The target is a DUF1127 domain-containing protein from Roseobacteraceae: MAYVSETPRVAGGFTPAWFSAMVEAYRIVRIRREAYRRTFNELSAMNDKELADIGLSSLMVRDIARQAAAMAA

The starting antibody Fv, with its heavy (HC) and light (LC) chains each numbered sequentially: VH: QVQLVQSGAEVKKPGASVKVSCKASGYTSTKALTNWMRQAPGQGLEWMGWILVSSGVTTYADKFQGRVTFTLDTSISTAYMELSRLRSDDTAVYYCARGEWDDGEKLDYWGQGTLVTVSS VL: DVVMTQSPLSLPVTLGQPASISCRSSQSLLFSSGYSGLHWYLQKPGQSPQLLIYLGSNRASGVPDRFSGSGSGTDFTLKISRVEAEDVGVYYCMQTFGLPQTFGQGTKLEIK

Backbone model:
Amino acid sequence: MAYVSETPRVAGGFTPAWFSAMVEAYRIVRIRREAYRRTFNELSAMNDKELADIGLSSLMVRDIARQAAAMAA
Amino acid sequence: QVQLVQSGAEVKKPGASVKVSCKASGYTSTKALTNWMRQAPGQGLEWMGWILVSSGVTTYADKFQGRVTFTLDTSISTAYMELSRLRSDDTAVYYCARGEWDDGEKLDYWGQGTLVTVSS
Amino acid sequence: DVVMTQSPLSLPVTLGQPASISCRSSQSLLFSSGYSGLHWYLQKPGQSPQLLIYLGSNRASGVPDRFSGSGSGTDFTLKISRVEAEDVGVYYCMQTFGLPQTFGQGTKLEIK
């Protein structure tokens, strides 16, 4: 059995640039996916009457959720 | 049950910015979005845009794109409208409004309005 | 932009008589769902606007049934079956079909 007792890397220390870029890319993807999910769930819970009242149709819900994702990060 | 209370009247010079607040008191709906409108003295109503409360997604009327910003502070149930590079023709009463649905009935709430006067 | 044209712009009415306000849009406001994105507001003197009718013909909560909305597509009408003193103010139609959302010019209803 292999055990790996790794201490966390020291903040601002010798973190390689490629690793920092990977962490940032993952953070951006996660933030955008959460914004998409939150917006999609809210608008999908609205019926056609509620959507029309605010100027939306059910066909626009995914596009608005994509916009929310693009704005988030 | 819901009340929208806006910040007080403001007097600004051309080129300045103004930030109007809109605080919701009472019950807060999960399906709420906040609309912003304005009304110049003696004139009709003009839609400026809306912000979706749950996500902060905004839609601005093209006329205001680049000059207006809607924001939220959900911790104090407050929406904000900031209008920059003010001109004399931005003099108006600014309103926030929210629509809600309760048991199939449409409820409509407007703030009391905020007079913004832009003069040299 | 969708242009909303109201008629008349000034409407003097005798108490107890009917009133009718027309609103015409420069393009159809009909969603594929069958709802028209057309709403009516009343702004009483010194007050914020209040919603009367939404989606063409539906009364908002608390609105008396003497107010009715009709029409579809491009031509819409607000009717008041018997005008009361509290009905004085400016009536606006407003569309939510196109961006930007737009209001008509307003119709000032007065008791003569």
């Amino acid at each position: 059995m292999a055990y790996v007792s790794e201490t966390p890397r020291v903040a601002g220390g010798f973190t390689p640039a490629w690793f920092s870029a990977m962490v940032e890319a993952y953070r951006i993807v996660r933030i955008r996916r959460e914004a998409y999910r939150r917006t999609f769930n809210e608008l999908s819970a609205m019926n056609d009457k509620e959507l029309a009242d605010i100027g939306l149709s059910s066909l626009m819900v995914r596009d608005i959720a994509r916009q929310a994702a693009a704005m988030a990060a | 049950q819901v009340q929208l209370v806006q910040s007080g009247a403001e007097v600004k010079k051309p080129g300045a910015s103004v930030k109007v607040s809109c605080k919701a008191s009472g019950y807060t709906s999960t399906k709420a979005l906040t609309n912003w409108m304005r009304q110049a003295p003696g004139q009709g109503l003009e839609w400026m845009g809306w912000i979706l409360v749950s996500s902060g997604v905004t839609t601005y009327a093209d006329k205001f794109q680049g000059r207006v910003t809607f924001t939220l502070d959900t911790s104090i149930s407050t929406a904000y409208m900031e209008l920059s590079r003010l001109r004399s023709d931005d003099t108006a009463v600014y309103y926030c409004a929210r629509g809600e649905w309760d048991d199939g009935e449409k409820l409509d709430y407007w703030g009391q309005g905020t007079l913004v006067t832009v003069s040299s | 932009d969708v242009v909303m044209t109201q008629s008349p712009l000034s409407l003097p009415v005798t108490l107890g008589q009917p009133a009718s306000i027309s609103c015409r849009s420069s393009q159809s406001l009909l969603f594929s769902s069958g709802y028209s994105g057309l709403h009516w507001y009343l702004q009483k003197p010194g007050q914020s606007p209040q919603l009367l009718i939404y989606l063409g013909s539906n009364r908002a909560s608390g609105v008396p049934d003497r107010f009715s909305g009709s029409g579809s597509g491009t031509d819409f009408t607000l009717k008041i079956s018997r005008v009361e003193a509290e009905d004085v103010g400016v009536y606006y139609c407003m569309q939510t079909f196109g961006l930007p959302q737009t209001f008509g010019q307003g119709t000032k209803l007065e008791i003569k």

All structures and binding outcomes here are computed rather than measured.

## Round 1

Modeling suggests that with HC Ala32 to Ser, HC Trp101 to Leu and LC Tyr35 to Asn, the binder loses much of its affinity. HC Ala32 has no steady contact, but HC Trp101 lies against target Lys49, Glu50 and Asp53, and LC Tyr35 against target Asp48 and Lys49. The variant cannot be placed reliably. Losing two aromatic surfaces is a plausible cause, though no mutation is isolated. The starting design remains the incumbent.

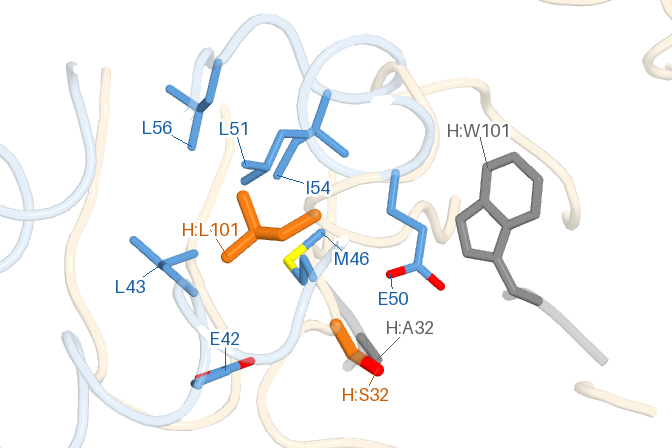
HC Trp101 to Leu and Ala32 to Ser overlaid on the earlier pose near target Glu50 and Ile54, with old side chains gray, new ones orange and target residues blue. Each close-up shows one of several predicted models, with close polar atoms joined by dashes; the description keeps to bonds found in a majority of the models.

## Round 2

The binder carrying LC Tyr35 to Phe roughly matches the incumbent in predicted binding. Phe covers target Asp48 and Lys49 as Tyr does, suggesting that the hydroxyl is dispensable. Tyr stays.

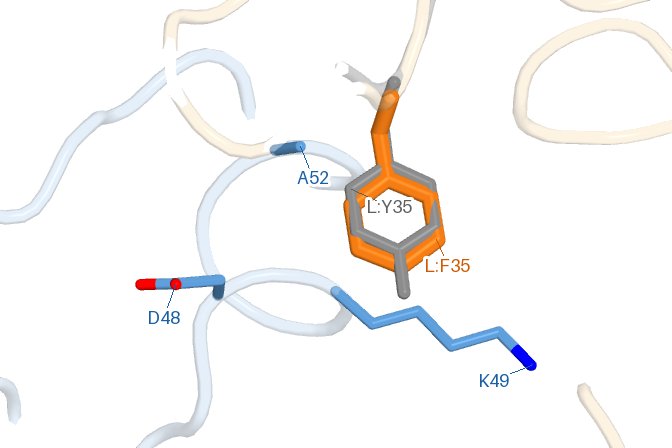
LC Tyr35 to Phe beside target Asp48, Lys49 and Ala52.

## Round 3

For HC Leu52 to Pro, HC Ser54 to Arg and LC Leu55 to Ile together, we'd expect far weaker binding than the incumbent's. Originally, HC Leu52 touches target Glu42 and Leu43, HC Ser54 hydrogen-bonds to Glu42, and LC Leu55 meets target Lys49, Ala52 and Asp53. No dependable pose emerges afterward. Proline may distort CDR-H2, and Arg may be too long despite its complementary charge.

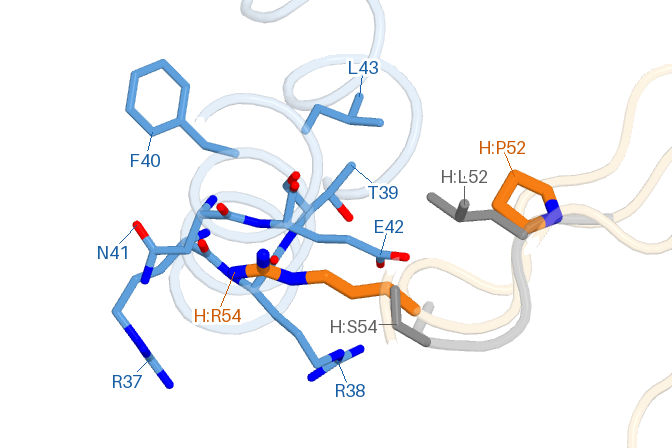
HC Ser54 to Arg and Leu52 to Pro overlaid on the earlier pose near target Glu42 and Leu43.

## Round 4

With LC Phe31 to Tyr and LC Tyr35 to Asn, predicted engagement of the target wanes sharply. The original rings cover target Ala52 and Gly55, and Asp48 and Lys49, respectively, while the variant's placement is uncertain. Asn at LC position 35 also appears in round 1, which casts suspicion on losing that ring without proving it responsible.

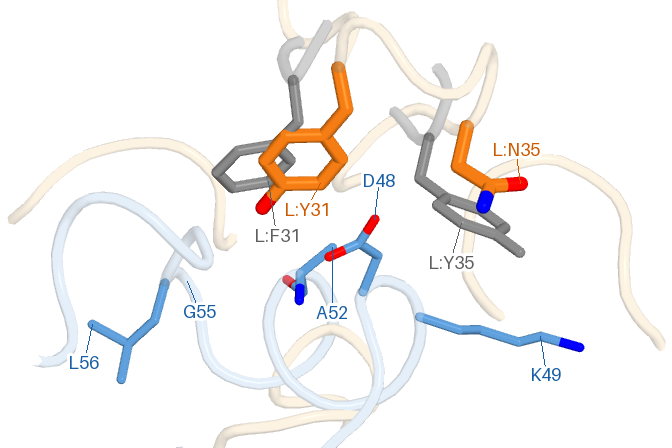
LC Phe31 to Tyr and Tyr35 to Asn overlaid on the earlier pose near target Asp48, Lys49 and Gly55.

## Round 5

On mutating HC Val57 to Tyr, modeling suggests a large loss of affinity. Val rests against Ala68 on a target helix, whereas Tyr yields no convincing complex. This spot probably suits a compact hydrophobic group and lacks room for a ring.

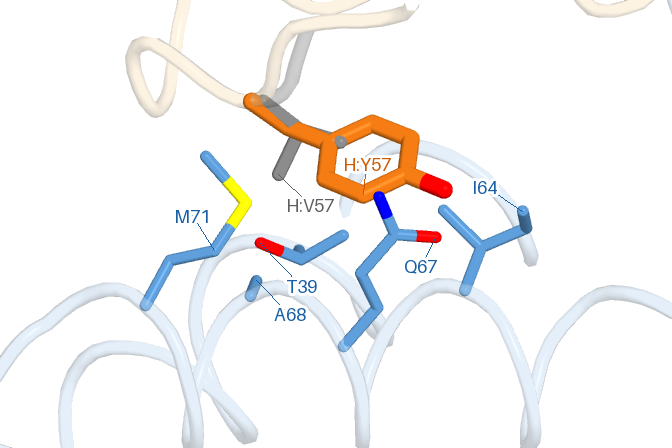
HC Val57 to Tyr overlaid on the earlier pose near target Ile64, Gln67 and Ala68.

## Round 6

Carrying LC Tyr54 to Lys, the binder is predicted to underperform the incumbent. This framework Tyr leans on target Lys49, so Lys could bring two positive charges together, although there is no trustworthy pose to check.

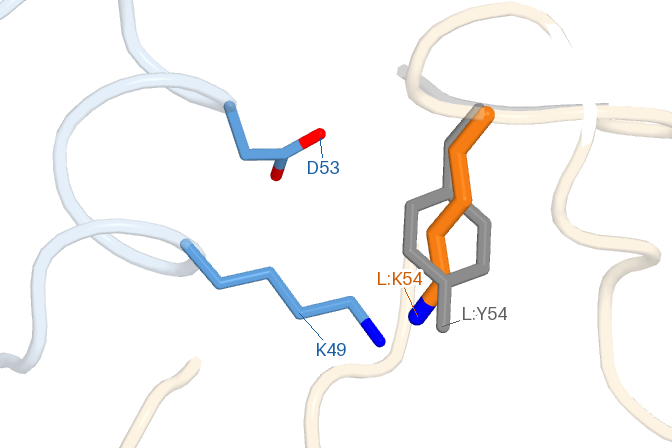
LC Tyr54 to Lys overlaid on the earlier pose near target Lys49 and Asp53.

## Round 7

For the variant with HC Gly99 to Ala, HC Trp101 to Tyr and LC Ser36 to Thr, we'd expect stronger binding than the incumbent's. HC Ala99 reaches target Ile54, where Gly has no steady contact. HC Tyr101 gives up target Lys49, keeps Glu50 and Asp53, and adds a hydrogen bond to Glu50. LC position 36 makes no lasting contact either way.

Elsewhere, HC Leu33 gains target Leu56, and HC Val57 gains Ile64 and Gln67, while the losses include HC Lys106's salt bridge to target Asp53. The added methyl and hydroxyl may both help, but their effects cannot be separated. All three mutations carry forward.

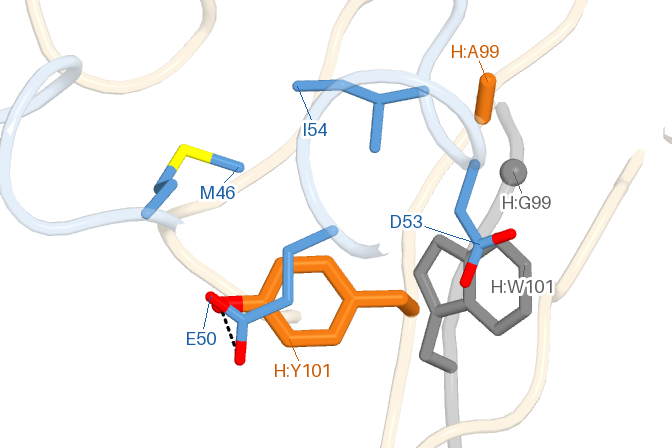
HC Trp101 to Tyr and Gly99 to Ala near target Glu50 and Ile54, with the old binder overlaid on the new pose.

## Round 8

With HC Thr30 to Arg, HC Gly56 to Met and HC Tyr101 to Lys, modeled engagement falls steeply. HC Thr30 and Gly56 only graze target Glu42 and Met71, respectively, and the variant has no reliable pose. Lys might seem suited to target Glu50 and Asp53, but it sacrifices the ring lying against them. Crowding from the other two mutations could also contribute.

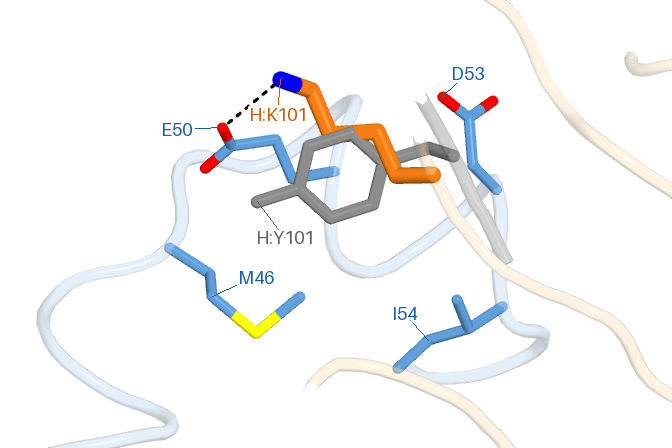
HC Tyr101 to Lys with target Met46, Glu50, Asp53 and Ile54.

## Round 9

Modeling suggests that HC Ala99 to Tyr costs affinity. Tyr keeps target Ile54 and adds packing and a hydrogen bond to Asp53, but the binder shifts. Despite other new contacts, HC Ser54 loses its hydrogen bond to target Glu42, HC Leu33 loses Leu56, and HC Val57 loses Ile64. The bulk apparently compromises the wider fit.

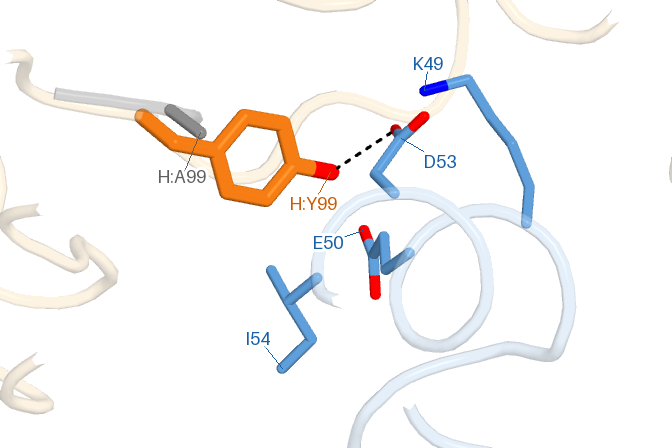
HC Ala99 to Tyr near target Asp53 and Ile54, with the old binder overlaid on the new pose.

## Round 10

The binder carrying HC Gly104 to Ala trails the incumbent in computed binding. Its backbone hydrogen bond to target Lys49 survives and contacts appear elsewhere, so the contacts don't explain the loss. Perhaps CDR-H3 needs glycine's backbone freedom.

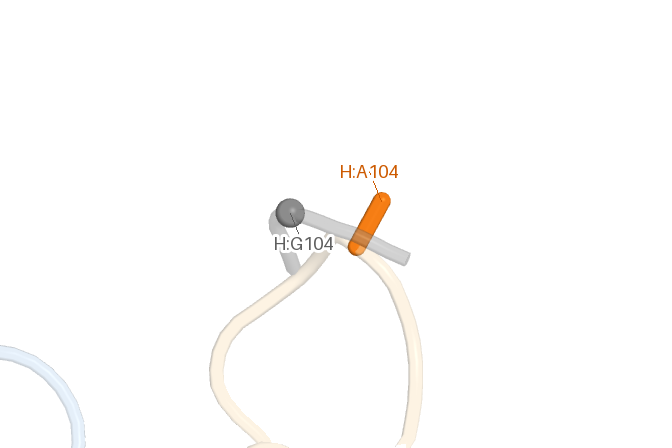
HC Gly104 to Ala, with no target residue near enough to draw.

## Round 11

For LC Gln101 to Tyr, we'd expect binding to be stronger than the incumbent's. By now Gln only brushes target Gly55, while Tyr lies against that loop residue and hydrogen-bonds to its backbone. Glycine's lack of a side chain plausibly lets the ring approach closely. HC Thr58 also gains a backbone hydrogen bond to target Gln67, and LC Thr96 loses its packing against Gly55. The mutation is kept.

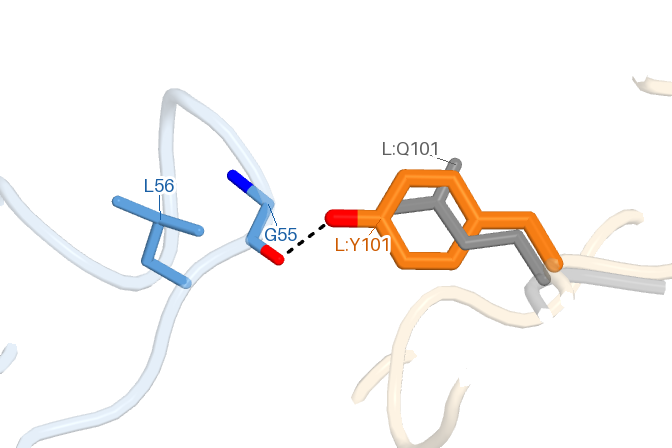
LC Gln101 to Tyr beside target Gly55 and Leu56.

## Round 12

With HC Thr59 to Tyr, predicted engagement persists about unchanged. Thr skims target Gln67 and Tyr finds no steady partner, so this position seems peripheral. Thr stays.

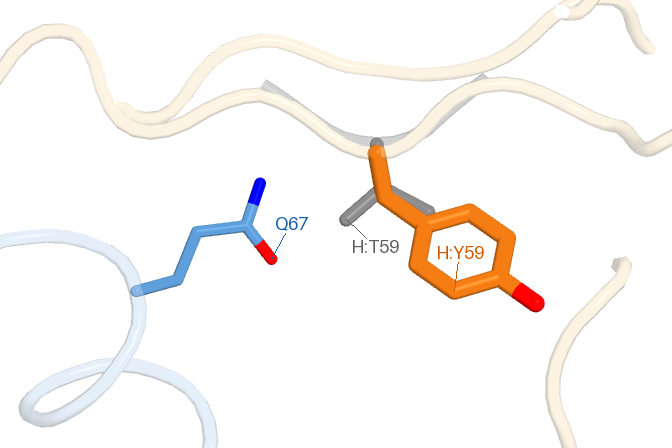
HC Thr59 to Tyr near target Gln67.

## Round 13

With HC Ala99 to Asp, LC Gly98 to Gln and LC Tyr101 to Gln, modeling suggests a major drop in affinity. HC Asp99 hardly reaches target Asp53 and Ile54, LC position 98 still has no steady contact, and LC Gln101 hydrogen-bonds to the backbone of target Ile54 instead of Gly55. The pose shifts, separating HC Leu33 from target Leu56 and HC Val57 from Ile64 and Gln67. Undoing round 11 probably hurts, as may putting a carboxylate beside acidic and hydrophobic neighbors.

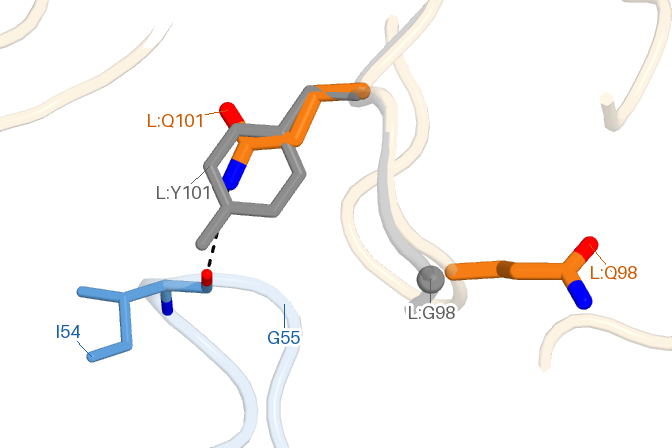
LC Tyr101 to Gln and Gly98 to Gln near target Ile54 and Gly55, with the old binder overlaid on the new pose.

## Round 14

Carrying HC Leu52 to Phe and LC Tyr35 to Trp, the binder is predicted to outperform the incumbent. Both keep their target partners: Leu43 for HC Phe52, and Asp48 and Lys49 for LC Trp35. HC Lys31 also picks up target Glu42. Broader side chains may cover the same patches more fully, though either mutation could be responsible. Both carry forward.

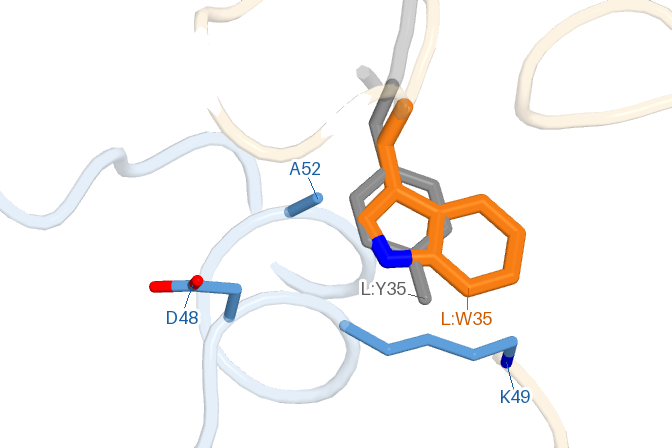
LC Tyr35 to Trp beside target Asp48, Lys49 and Ala52.

## Round 15

With LC Tyr54 to Glu, computed engagement weakens greatly. Tyr now touches target Lys49 and Asp53 only lightly. Glu forms a salt bridge with Lys49 but sits close to the like charge of Asp53. Together with round 6, this suggests that either charge meets a repelling neighbor here.

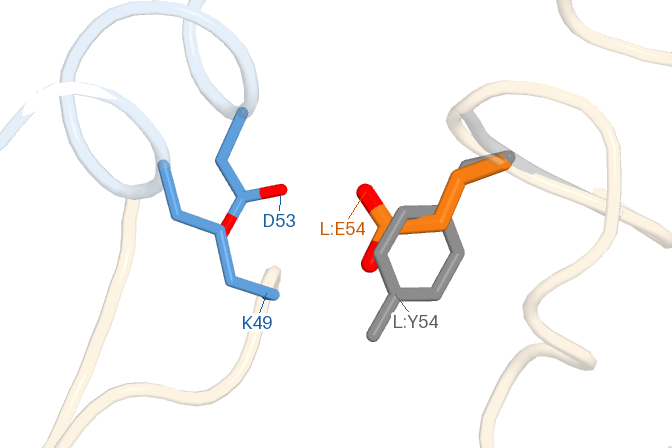
LC Tyr54 to Glu beside target Lys49 and Asp53.

## Round 16

Modeling suggests that HC Ser54 to Asn with HC Tyr101 to Leu sharply reduces affinity. HC Asn54 loses Ser's hydrogen bond to target Glu42, while HC Leu101 keeps target Glu50 and Asp53 but trades Met46 for Ile54. The binder shifts, HC Lys31 leaves Glu42, and HC Gly104 loses its backbone bond to target Lys49. Either mutation may be the cause, and neither is kept.

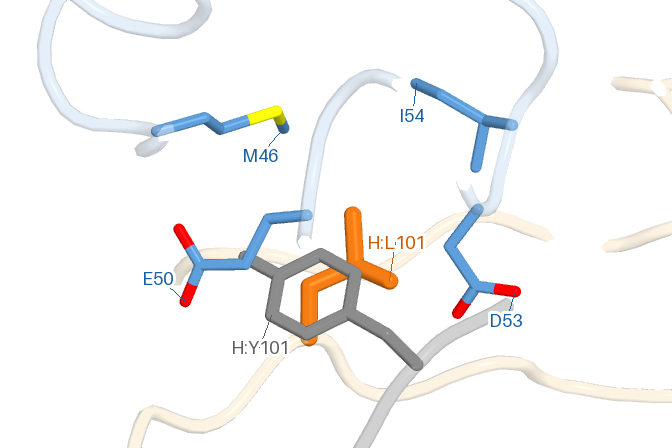
HC Tyr101 to Leu with target Met46, Glu50, Asp53 and Ile54.

The best design combines rounds 7, 11 and 14 and is predicted to bind far better than the start: VH: QVQLVQSGAEVKKPGASVKVSCKASGYTSTKALTNWMRQAPGQGLEWMGWIFVSSGVTTYADKFQGRVTFTLDTSISTAYMELSRLRSDDTAVYYCARAEYDDGEKLDYWGQGTLVTVSS VL: DVVMTQSPLSLPVTLGQPASISCRSSQSLLFSSGWTGLHWYLQKPGQSPQLLIYLGSNRASGVPDRFSGSGSGTDFTLKISRVEAEDVGVYYCMQTFGLPYTFGQGTKLEIK

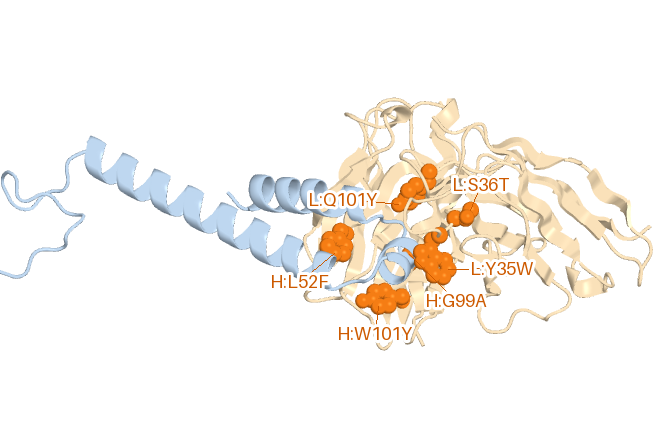
The final complex, with the target pale blue, the binder pale orange and side chains that differ from the start as orange spheres.

The predictions favor hydrophobic cover around the target's Ile54 to Leu56 stretch, supplied by a small HC Ala99, HC Leu33 and HC Trp50, with LC Tyr101 hydrogen-bonding to the target's Gly55 backbone. On the helices, they favor compact HC Val57 against target Ile64, Gln67, Ala68 and Met71, HC Phe52 against Leu43, and a short hydrogen-bond donor, HC Ser54, at Glu42.

The target's charged Asp48 to Asp53 stretch appears to prefer aromatic faces at LC position 35 and HC position 101, although most of that evidence comes from combined mutations. The predictions argue against removing those rings, putting large rings at HC positions 57 or 99, replacing HC Gly104, or placing either charge at LC position 54.